# Designing a minibinder against a Spirosoma heavy-metal resistance protein

The target was a heavy-metal resistance protein from Spirosoma, or possibly one domain of it.

Target sequence: MTINRIYMFLLAGLTLLACQSKPSADHTAHTHADESGTTDPRPAVGALEQQILARHDSVMGAMDELMKLKKQVAQRQTELSQQPASARLDGQKQEARRVADGLEQADRAMADWMNGYNGDTLSTLTEKQALLYLTDQQRRVNAMTGQLRQGIIQARTYLR

Starting binder sequence: DDLVDLVVDFLEELLEFDKPSPELRAKVEDFMRRAEAGELSEDELIAEFVALNMAIQREAEAQ

In silico complex, binder last:
């Protein structure tokens, strides 16, 4: 679970690079982004990219809990594997596997987005093409977020 | 219009995913209606879409 740091790195650099010439209604974070001095030919594109990266960053805070839950579920699976065979045990093993698979799916989705997103691609596109690319990327971040939330909830419920 | 379809379809997905407040939902639905009716230029479509997209996410993160 070491990939989180790379994303924070890129997000911070992106924020400074993309002049936030149009943030409305943000009263708490004075970015001091120096809204002057930078000409952004596509301010709508830049703002949307920052929003997508911010959502990814906000869900990365759950990585420690994800890893903890994976470990706890794996420990439960080991405990089940040490019991005598029975129909009840088979049901318990299937439930544990479902929960473990959900956590693994969330972990892969987070890694796949980190490996697949390329801000350099964005700079080569027209505004319409950039919008298409970013809405696809936003859809992927949202899917990742949903998988993460679902996996964590299911594991918490299972481990109660 | 391909752009209209893209922004309307994606906003429908966001309404399901982020479940914005009734007030913000109404603004999104009004935008989608105007876009489908051909009332907006391409520049207006992009600007309003991005503004609504950002507003939905800000509201969701504030919860």
């Amino acid at each position: 679970m070491t990939i989180n740091r790379i994303y924070m790195f890129l997000l911070a650099g992106l924020t400074l690079l993309a002049c936030q010439s149009k943030p409305s209604a943000d009263h708490t974070a004075h970015t001091h982004a120096d809204e002057s001095g930078t000409t952004d030919p596509r301010p709508a594109v830049g703002a949307l990219e920052q929003q997508i990266l911010a959502r990814h960053d906000s869900v990365m805070g759950a990585m420690d809990e994800l890893m903890k839950l994976k470990k706890q579920v794996a420990q439960r699976q080991t405990e089940l594997s040490q019991q005598p065979a029975s129909a009840r045990l088979d049901g318990q093993k299937q439930e544990a596997r479902r929960v473990a698979d959900g956590l693994e799916q969330a972990d892969r989705a987070m890694a796949d987005w980190m490996n697949g997103y390329n801000g350099d691609t964005l700079s080569t596109l027209t505004e319409k093409q950039a919008l298409l690319y970013l809405t696809d990327q936003q859809r992927r971040v949202n899917a990742m977020t949903g998988q993460l939330r679902q996996g964590i909830i299911q594991a918490r419920t299972y481990l109660r | 219009d391909d752009l209209v379809d893209l922004v309307v379809d994606f906003l429908e997905e966001l309404l399901e995913f982020d479940k914005p407040s009734p007030e913000l939902r109404a603004k999104v639905e009004d935008f989608m209606r105007r876009a489908e009716a051909g009332e907006l230029s391409e520049d207006e479509l992009i600007a309003e879409f991005v503004a609504l997209n950002m507003a939905i996410q800000r509201e969701a993160e504030a919860q």

Nothing here was measured: all structures and outcomes came from computational prediction.

## Trial 1: Phe10→Leu, Phe49→Tyr and Glu61→Asp

Together, the binder replacements Phe10→Leu, Phe49→Tyr and Glu61→Asp were predicted to weaken binding greatly. In the starting design, Phe10 in helix 1 lay against the target's Thr135, Gln138 and Arg139. From helix 3, Phe49 also met Thr135, while Glu61 only grazed target Arg55 and Ser58. The variant could not be placed reliably on the target. A smaller side chain and an added hydroxyl may have disturbed the packing around Thr135, but their effects could not be separated.

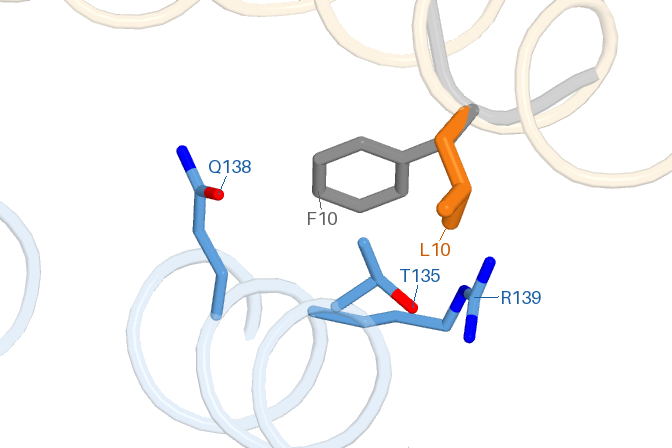
Binder Phe10→Leu, with the old side chain in gray, the new one in orange, and target Thr135, Gln138 and Arg139 in blue. The close-ups each come from a single predicted structure, whose polar contacts are dashed; the discussion ignores those that don't recur across predictions.

## Trial 2: Gln57→Glu

With Gln57→Glu in the binder's helix 3, predicted binding was much weaker than for the starting design. The glutamine had rested against target Gln51 and Arg55 and hydrogen-bonded to the Gln51 backbone. Glutamate has nearly the same shape, yet no dependable binding geometry emerged. Partly burying a charge probably cost more than any attraction to Arg55 could repay.

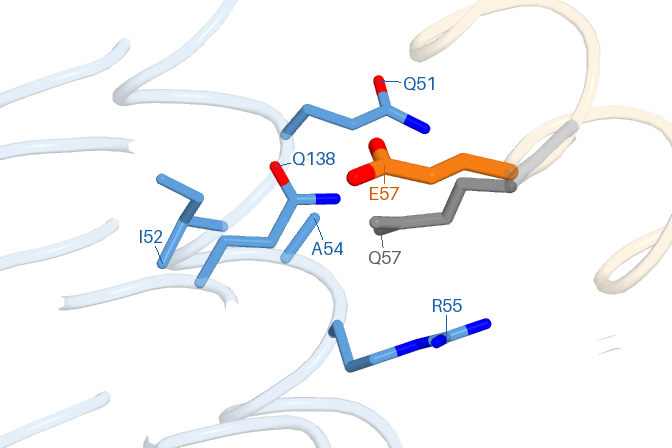
Binder Gln57→Glu with target Gln51, Ile52, Arg55 and Gln138.

## Trial 3: Glu13→Ile, Gln57→Arg and Arg58→Thr

The combination of Glu13→Ile, Gln57→Arg and Arg58→Thr was predicted to impair binding severely, leaving the binder's position uncertain. Isoleucine could not keep Glu13's salt bridge to target Arg139, and Arg57 put a positive charge at a position that had touched target Arg55. Either could have contributed. Binder Arg58 had made no consistent contact. The starting design remained the best design so far.

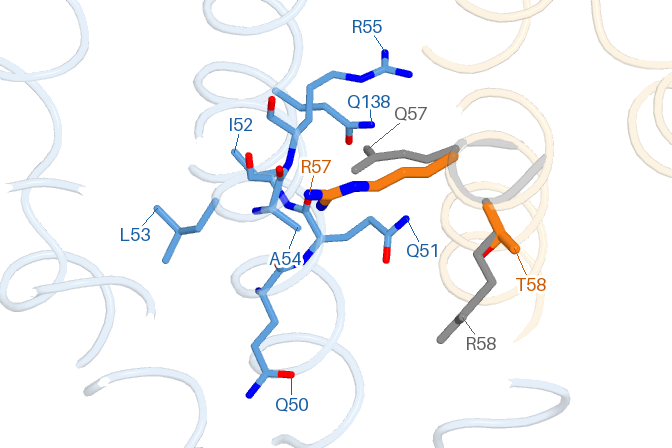
Binder Gln57→Arg and Arg58→Thr with target Gln51, Arg55 and Gln138.

## Trial 4: Leu6→Tyr, Ile46→Leu and Met54→Leu

Leu6→Tyr in helix 1, made with Ile46→Leu and Met54→Leu in helix 3, was predicted to strengthen binding. The larger Tyr6 kept the contact with target Leu132 and also reached Thr135. Leu46 met target Lys128 in place of Glu127 and Leu131. Leu54 retained target Ala47 and Gln51 and added Leu48.

The binder also shifted, bringing its Leu3 against target Leu132 and its Val50 against target Leu131, while its Gln57 lost the backbone hydrogen bond and the contact with target Arg55. Better coverage of the target's exposed leucines plausibly explained the gain, though no single replacement could be credited. All three were carried forward.

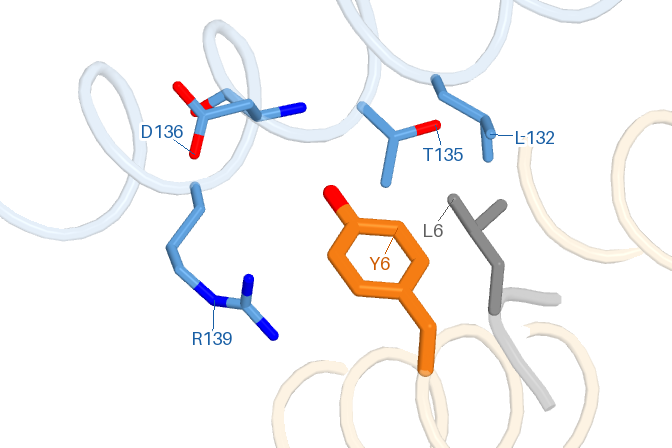
Binder Leu6→Tyr with target Leu132, Thr135, Asp136 and Arg139.

## Trial 5: Phe10→Ser

Compared with the best design so far, Phe10→Ser made predicted binding far weaker. The binder's ring had spanned target Thr135, Gln138 and Arg139, and without it the model found no convincing complex. Although these target residues are polar, their methyl and methylene groups offer a surface for a ring. Serine was probably too small and polar to cover it.

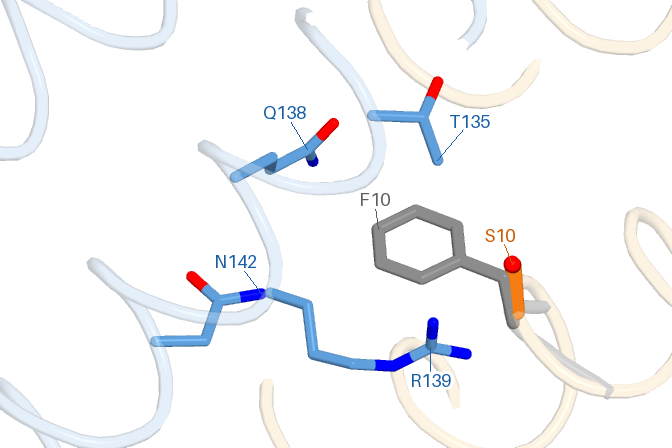
Binder Phe10→Ser with target Thr135, Gln138, Arg139 and Asn142.

## Trial 6: Phe10→Glu

At the same binder position, Phe10→Glu was predicted to weaken binding sharply. Glutamate might in principle have paired with target Arg139, but no trustworthy arrangement of the two proteins appeared. Binder Glu13 already supplied that partner, and the patch at target Thr135 and Gln138 seemed to need a broad nonpolar face more than another charge.

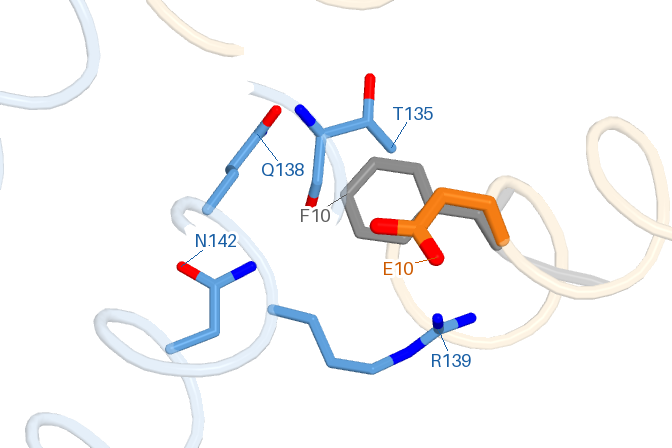
Binder Phe10→Glu with target Thr135, Gln138, Arg139 and Asn142.

## Trial 7: Gln57→Met

The replacement Gln57→Met was predicted to improve binding. Since the shift in trial 4, the binder's glutamine had touched only target Gln51. Methionine kept that contact and reached target Arg55 and Gln138 as well. A flexible, nonpolar chain can settle among long polar side chains without the cost of stripping water from an amide or a charge, an explanation that also fitted the earlier results with glutamate and arginine. This variant became the best design so far.

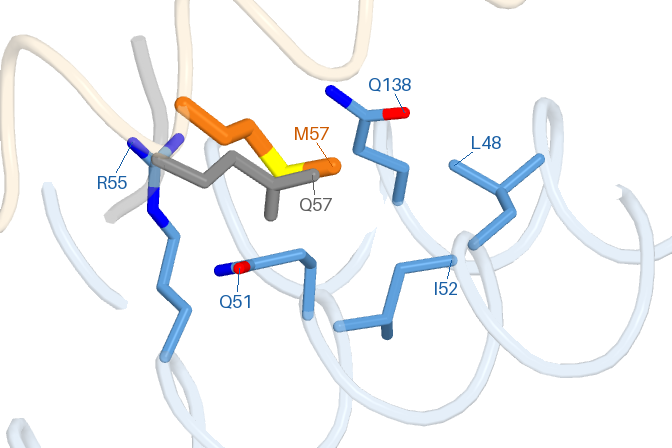
Binder Gln57→Met with target Leu48, Gln51, Ile52, Arg55 and Gln138.

## Trial 8: Phe10→Tyr, Phe17→Arg and Glu61→Ala

Predicted binding was much weaker after Phe10→Tyr, Phe17→Arg and Glu61→Ala. Tyr10 kept the ring's contacts and added hydrogen bonds to target Gln138 and Asn142. Phe17, in helix 1, had covered target Asn142 and Thr145. Arg17 lost Thr145 and, although it hydrogen-bonded to the Asn142 backbone, sat near the target's positive Arg55 and Arg149. Ala61 made no lasting contact.

The binder moved, losing the packing of its Glu42 against target Lys128 and its Met57 against target Arg55. Repulsion and lost packing apparently outweighed the new hydrogen bonds.

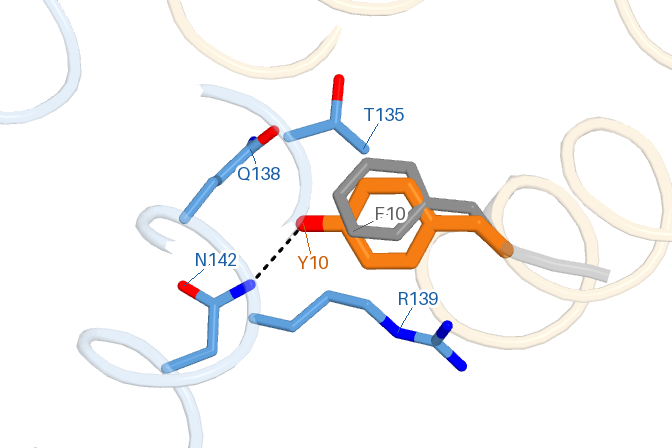
Binder Phe10→Tyr with target Thr135, Gln138, Arg139 and Asn142.

## Trial 9: Glu61→Ala

On its own, Glu61→Ala left predicted binding essentially unchanged. The glutamate, near the binder's C-terminus, had only brushed target Gln51, Arg55 and Ser58, so alanine gave up little by falling out of contact. The replacement was not kept, and it seemed an unlikely cause of the loss in trial 8.

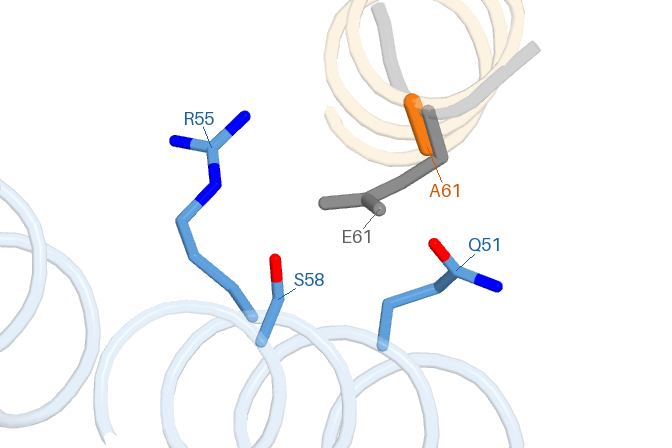
Binder Glu61→Ala with target Gln51, Arg55 and Ser58.

## Trial 10: Asp9→Gln, Phe17→Ile and Glu42→Tyr

Asp9→Gln, Phe17→Ile and Glu42→Tyr were jointly predicted to impair binding. Binder position 9 skimmed target Arg139 both before and after. Ile17 held target Asn142 but lost Thr145, and Tyr42 still leaned on target Lys128 but could not form glutamate's salt bridge. Elsewhere, binder Asp43 took over that bridge and Leu46 gained target Leu131, while binder Leu3 lost target Leu132. The gains seemed too small to offset the losses.

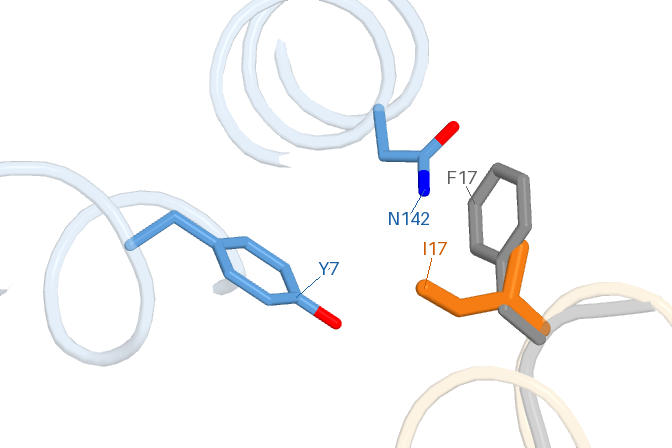
Binder Phe17→Ile with target Tyr7 and Asn142.

## Trial 11: Leu14→Phe

Leu14→Phe, in the binder's helix 1, was predicted to weaken binding drastically. Leucine had scarcely reached target Gln138 and Asn142, and the variant had no well-defined placement. A rigid ring may have crowded the interface or the binder's own helices, but the contacts did not reveal the cause. A light contact need not mean spare room.

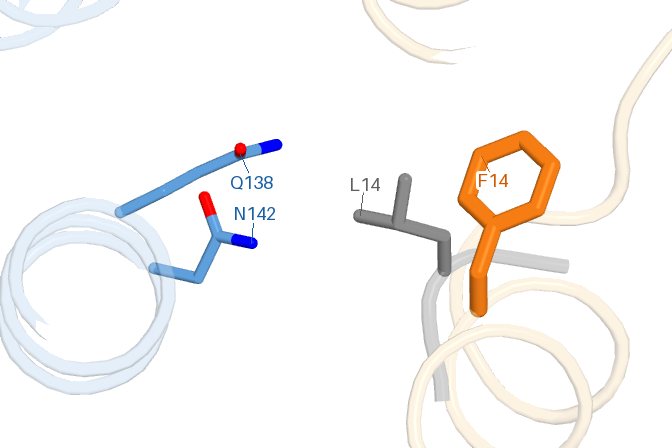
Binder Leu14→Phe with target Gln138 and Asn142.

## Trial 12: Phe17→Arg

Phe17→Arg alone gave weaker predicted binding. The binder's arginine kept the contact with target Asn142, lost Thr145 and approached the like charge of target Arg55, suggesting both poorer packing and repulsion. The loss was smaller than in trial 8, so Phe10→Tyr, alone or through the combination, had probably added to the damage there.

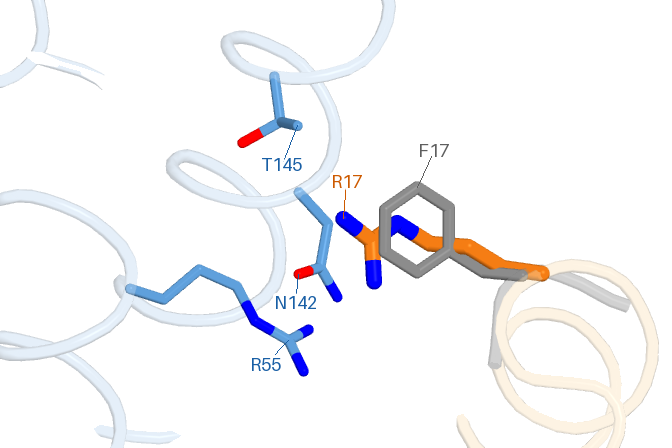
Binder Phe17→Arg with target Arg55, Asn142 and Thr145.

## Trial 13: Ala60→Glu

With Ala60→Glu in helix 3, predicted binding stayed about the same. The binder's alanine had hardly touched target Arg55, whereas glutamate formed salt bridges with both Arg55 and Arg149 of the target. At the edge of an interface, water competes for charges and pairing restrains flexible side chains, which may have cancelled the benefit. Ala60 was retained.

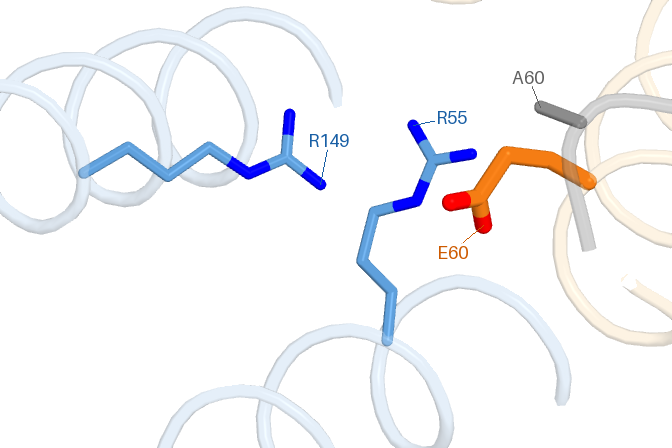
Binder Ala60→Glu with target Arg55 and Arg149.

## Trial 14: Leu54→Glu

The replacement Leu54→Glu was predicted to impair binding greatly. The binder's leucine had nestled against target Ala47, Leu48 and Gln51, and glutamate kept only Gln51. The binder shifted, and its Leu3, Phe10 and Glu42 lost their packing against target Leu132, Arg139 and Lys128, respectively. A new salt bridge from binder Asp2 to Lys128, and new contacts from binder Val50 to target Ala44 and Gln51, did not compensate. This largely nonpolar patch appeared ill suited to a charge.

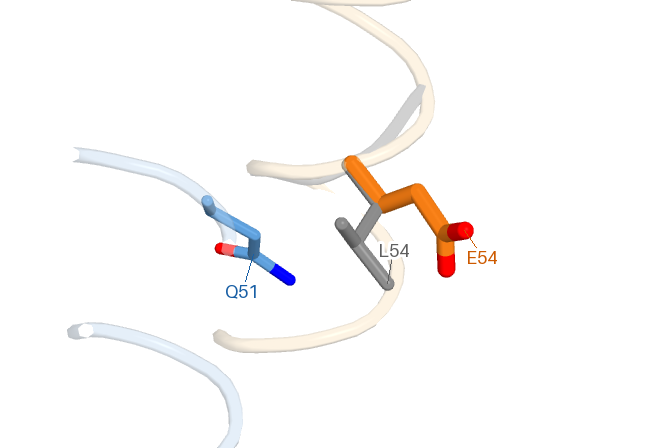
Binder Leu54→Glu with target Gln51.

## Trial 15: Phe17→Met, Val50→Pro and Arg58→Thr

A binder carrying Phe17→Met, Val50→Pro and Arg58→Thr had far weaker predicted binding. Met17 touched target Asn142 but not Thr145, and Thr58 only grazed target Gln51, where arginine had packed. Pro50 still met target Leu131, but binder Leu54, one turn away, lost target Leu48. Proline lacks the backbone NH that a helix uses for hydrogen bonding, so it may have distorted helix 3, though its effect was not isolated.

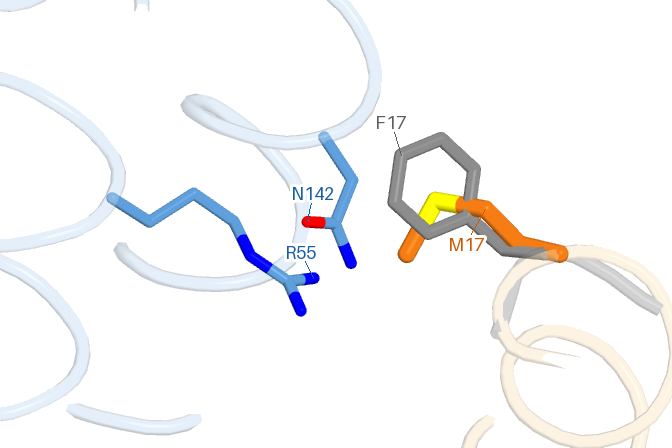
Binder Phe17→Met with target Arg55 and Asn142.

## Trial 16: Leu14→Asn

Leu14→Asn made no appreciable difference to predicted binding. In place of leucine's faint contacts, asparagine hydrogen-bonded to target Asn142, and binder Tyr6 gained a hydrogen bond to target Thr135. These probably just replaced bonds to water. Asparagine is closer to leucine in length than phenylalanine is, so bulk seemed to matter more here than polarity. Leu14 stayed.

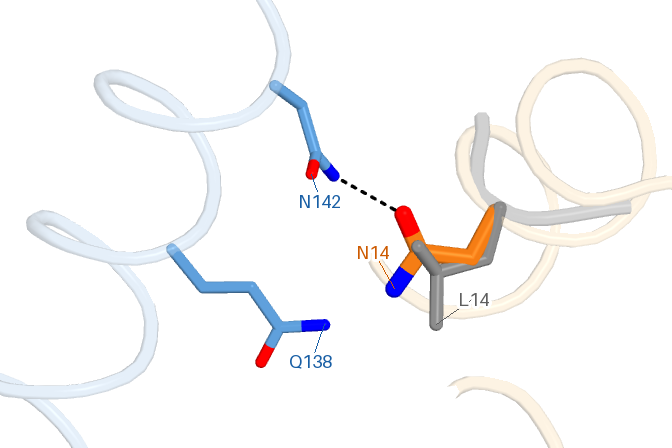
Binder Leu14→Asn with target Gln138 and Asn142.

## Trial 17: Phe17→Trp, Asp18→Tyr and Leu46→Gln

Combining Phe17→Trp, Asp18→Tyr and Leu46→Gln was predicted to weaken binding severely, and the binder could no longer be positioned with confidence. Tryptophan brought extra bulk to the site at target Asn142 and Thr145, tyrosine removed the charge that had paired with target Arg55, and glutamine replaced a nonpolar neighbour of target Lys128. Any of these might have contributed.

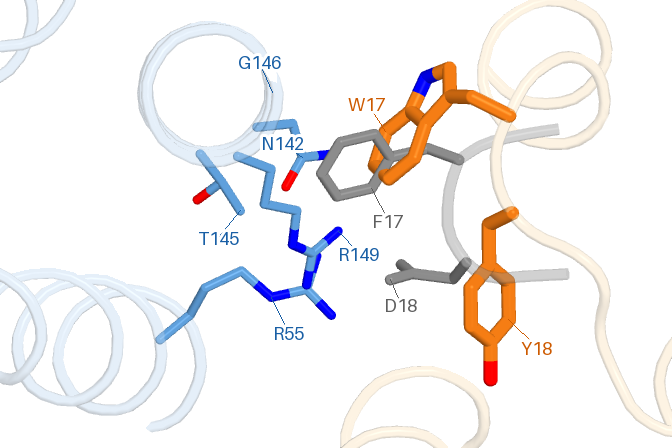
Binder Phe17→Trp and Asp18→Tyr with target Arg55, Asn142, Thr145 and Arg149.

## Trial 18: Phe17→Ser

Predicted binding was weaker with Phe17→Ser. The short serine made no persistent contact, giving up both Asn142 and Thr145 of the target. Even so, the penalty was milder than for serine at binder position 10, suggesting that Phe17 supported an interface for which Phe10 was the more important anchor.

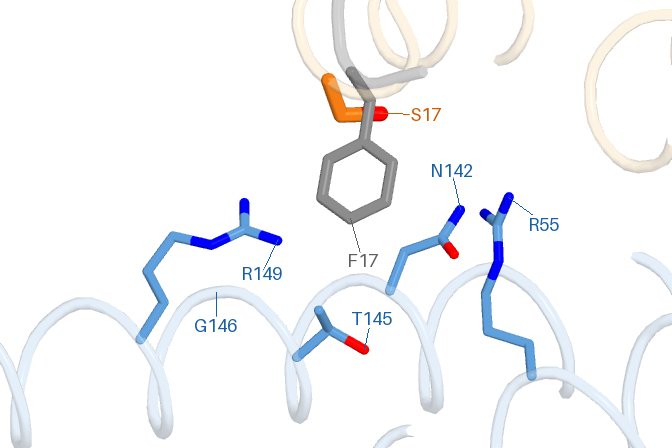
Binder Phe17→Ser with target Arg55, Asn142, Thr145 and Arg149.

## Trial 19: Tyr6→Leu, Phe10→Gly and Ala60→His

Tyr6→Leu, Phe10→Gly and Ala60→His were together predicted to impair binding heavily. Leu6 kept target Leu132 but lost Thr135, which Gly10 barely reached, and His60 merely brushed target Arg55 and Arg149. Binder Leu46 gained target Leu131, while binder Met57 lost target Gln138. Removing both rings from around Thr135 was the likeliest cause, in keeping with the single replacements of Phe10.

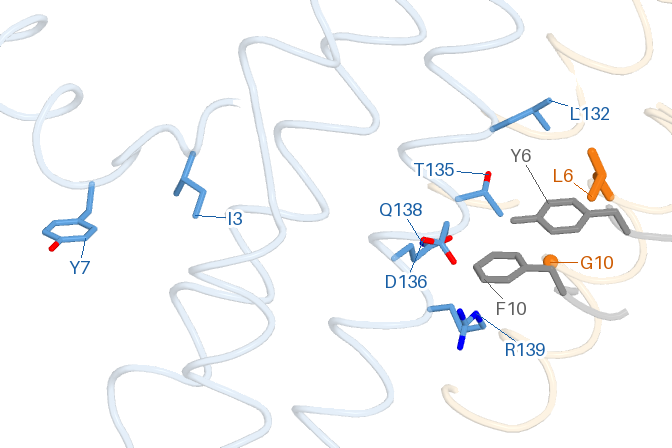
Binder Tyr6→Leu and Phe10→Gly with target Leu132, Thr135, Gln138 and Arg139.

## What the predictions favored

The best design overall came from trial 7 and carried Leu6→Tyr, Ile46→Leu, Met54→Leu and Gln57→Met. Its predicted binding was far stronger than that of the starting design, and its interface was modelled with confidence.

Final binder sequence: DDLVDYVVDFLEELLEFDKPSPELRAKVEDFMRRAEAGELSEDELLAEFVALNLAIMREAEAQ

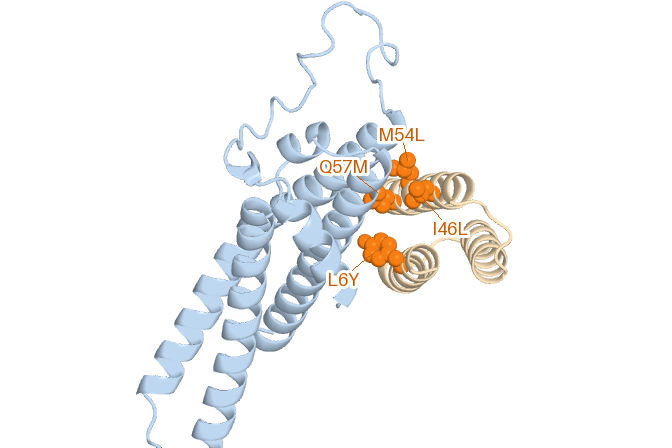
The final complex, with the target in pale blue, the binder in pale orange and the side chains that differ from the start as orange spheres.

On binder helix 1, the predictions favored a row of aromatic side chains: Tyr6 over target Leu132 and Thr135, Phe10 over target Thr135, Gln138 and Arg139, and Phe17 over target Asn142 and Thr145. Every variant that replaced either phenylalanine had weaker predicted binding. On helix 3, they favored nonpolar side chains, especially Leu54 against target Ala47, Leu48 and Gln51, and Met57 among target Gln51, Arg55 and Gln138. Binder Leu3, Leu46, Phe49 and Val50 extended this surface.

Around it, binder Glu13, Asp18 and Glu42 paired with target Arg139, Arg55 and Lys128, respectively, and binder Asn53 hydrogen-bonded to target Gln138, although none was tested alone. Extra polar contacts from binder positions 14 and 60 brought no clear gain.

The predictions argued against charges at binder positions 10, 54 and 57, arginine at 17, small residues at 10 and 17, a bulky ring at 14 and, less certainly, proline within helix 3. Even where this target's surface was polar, they favored covering it with well-fitted aromatic and nonpolar side chains.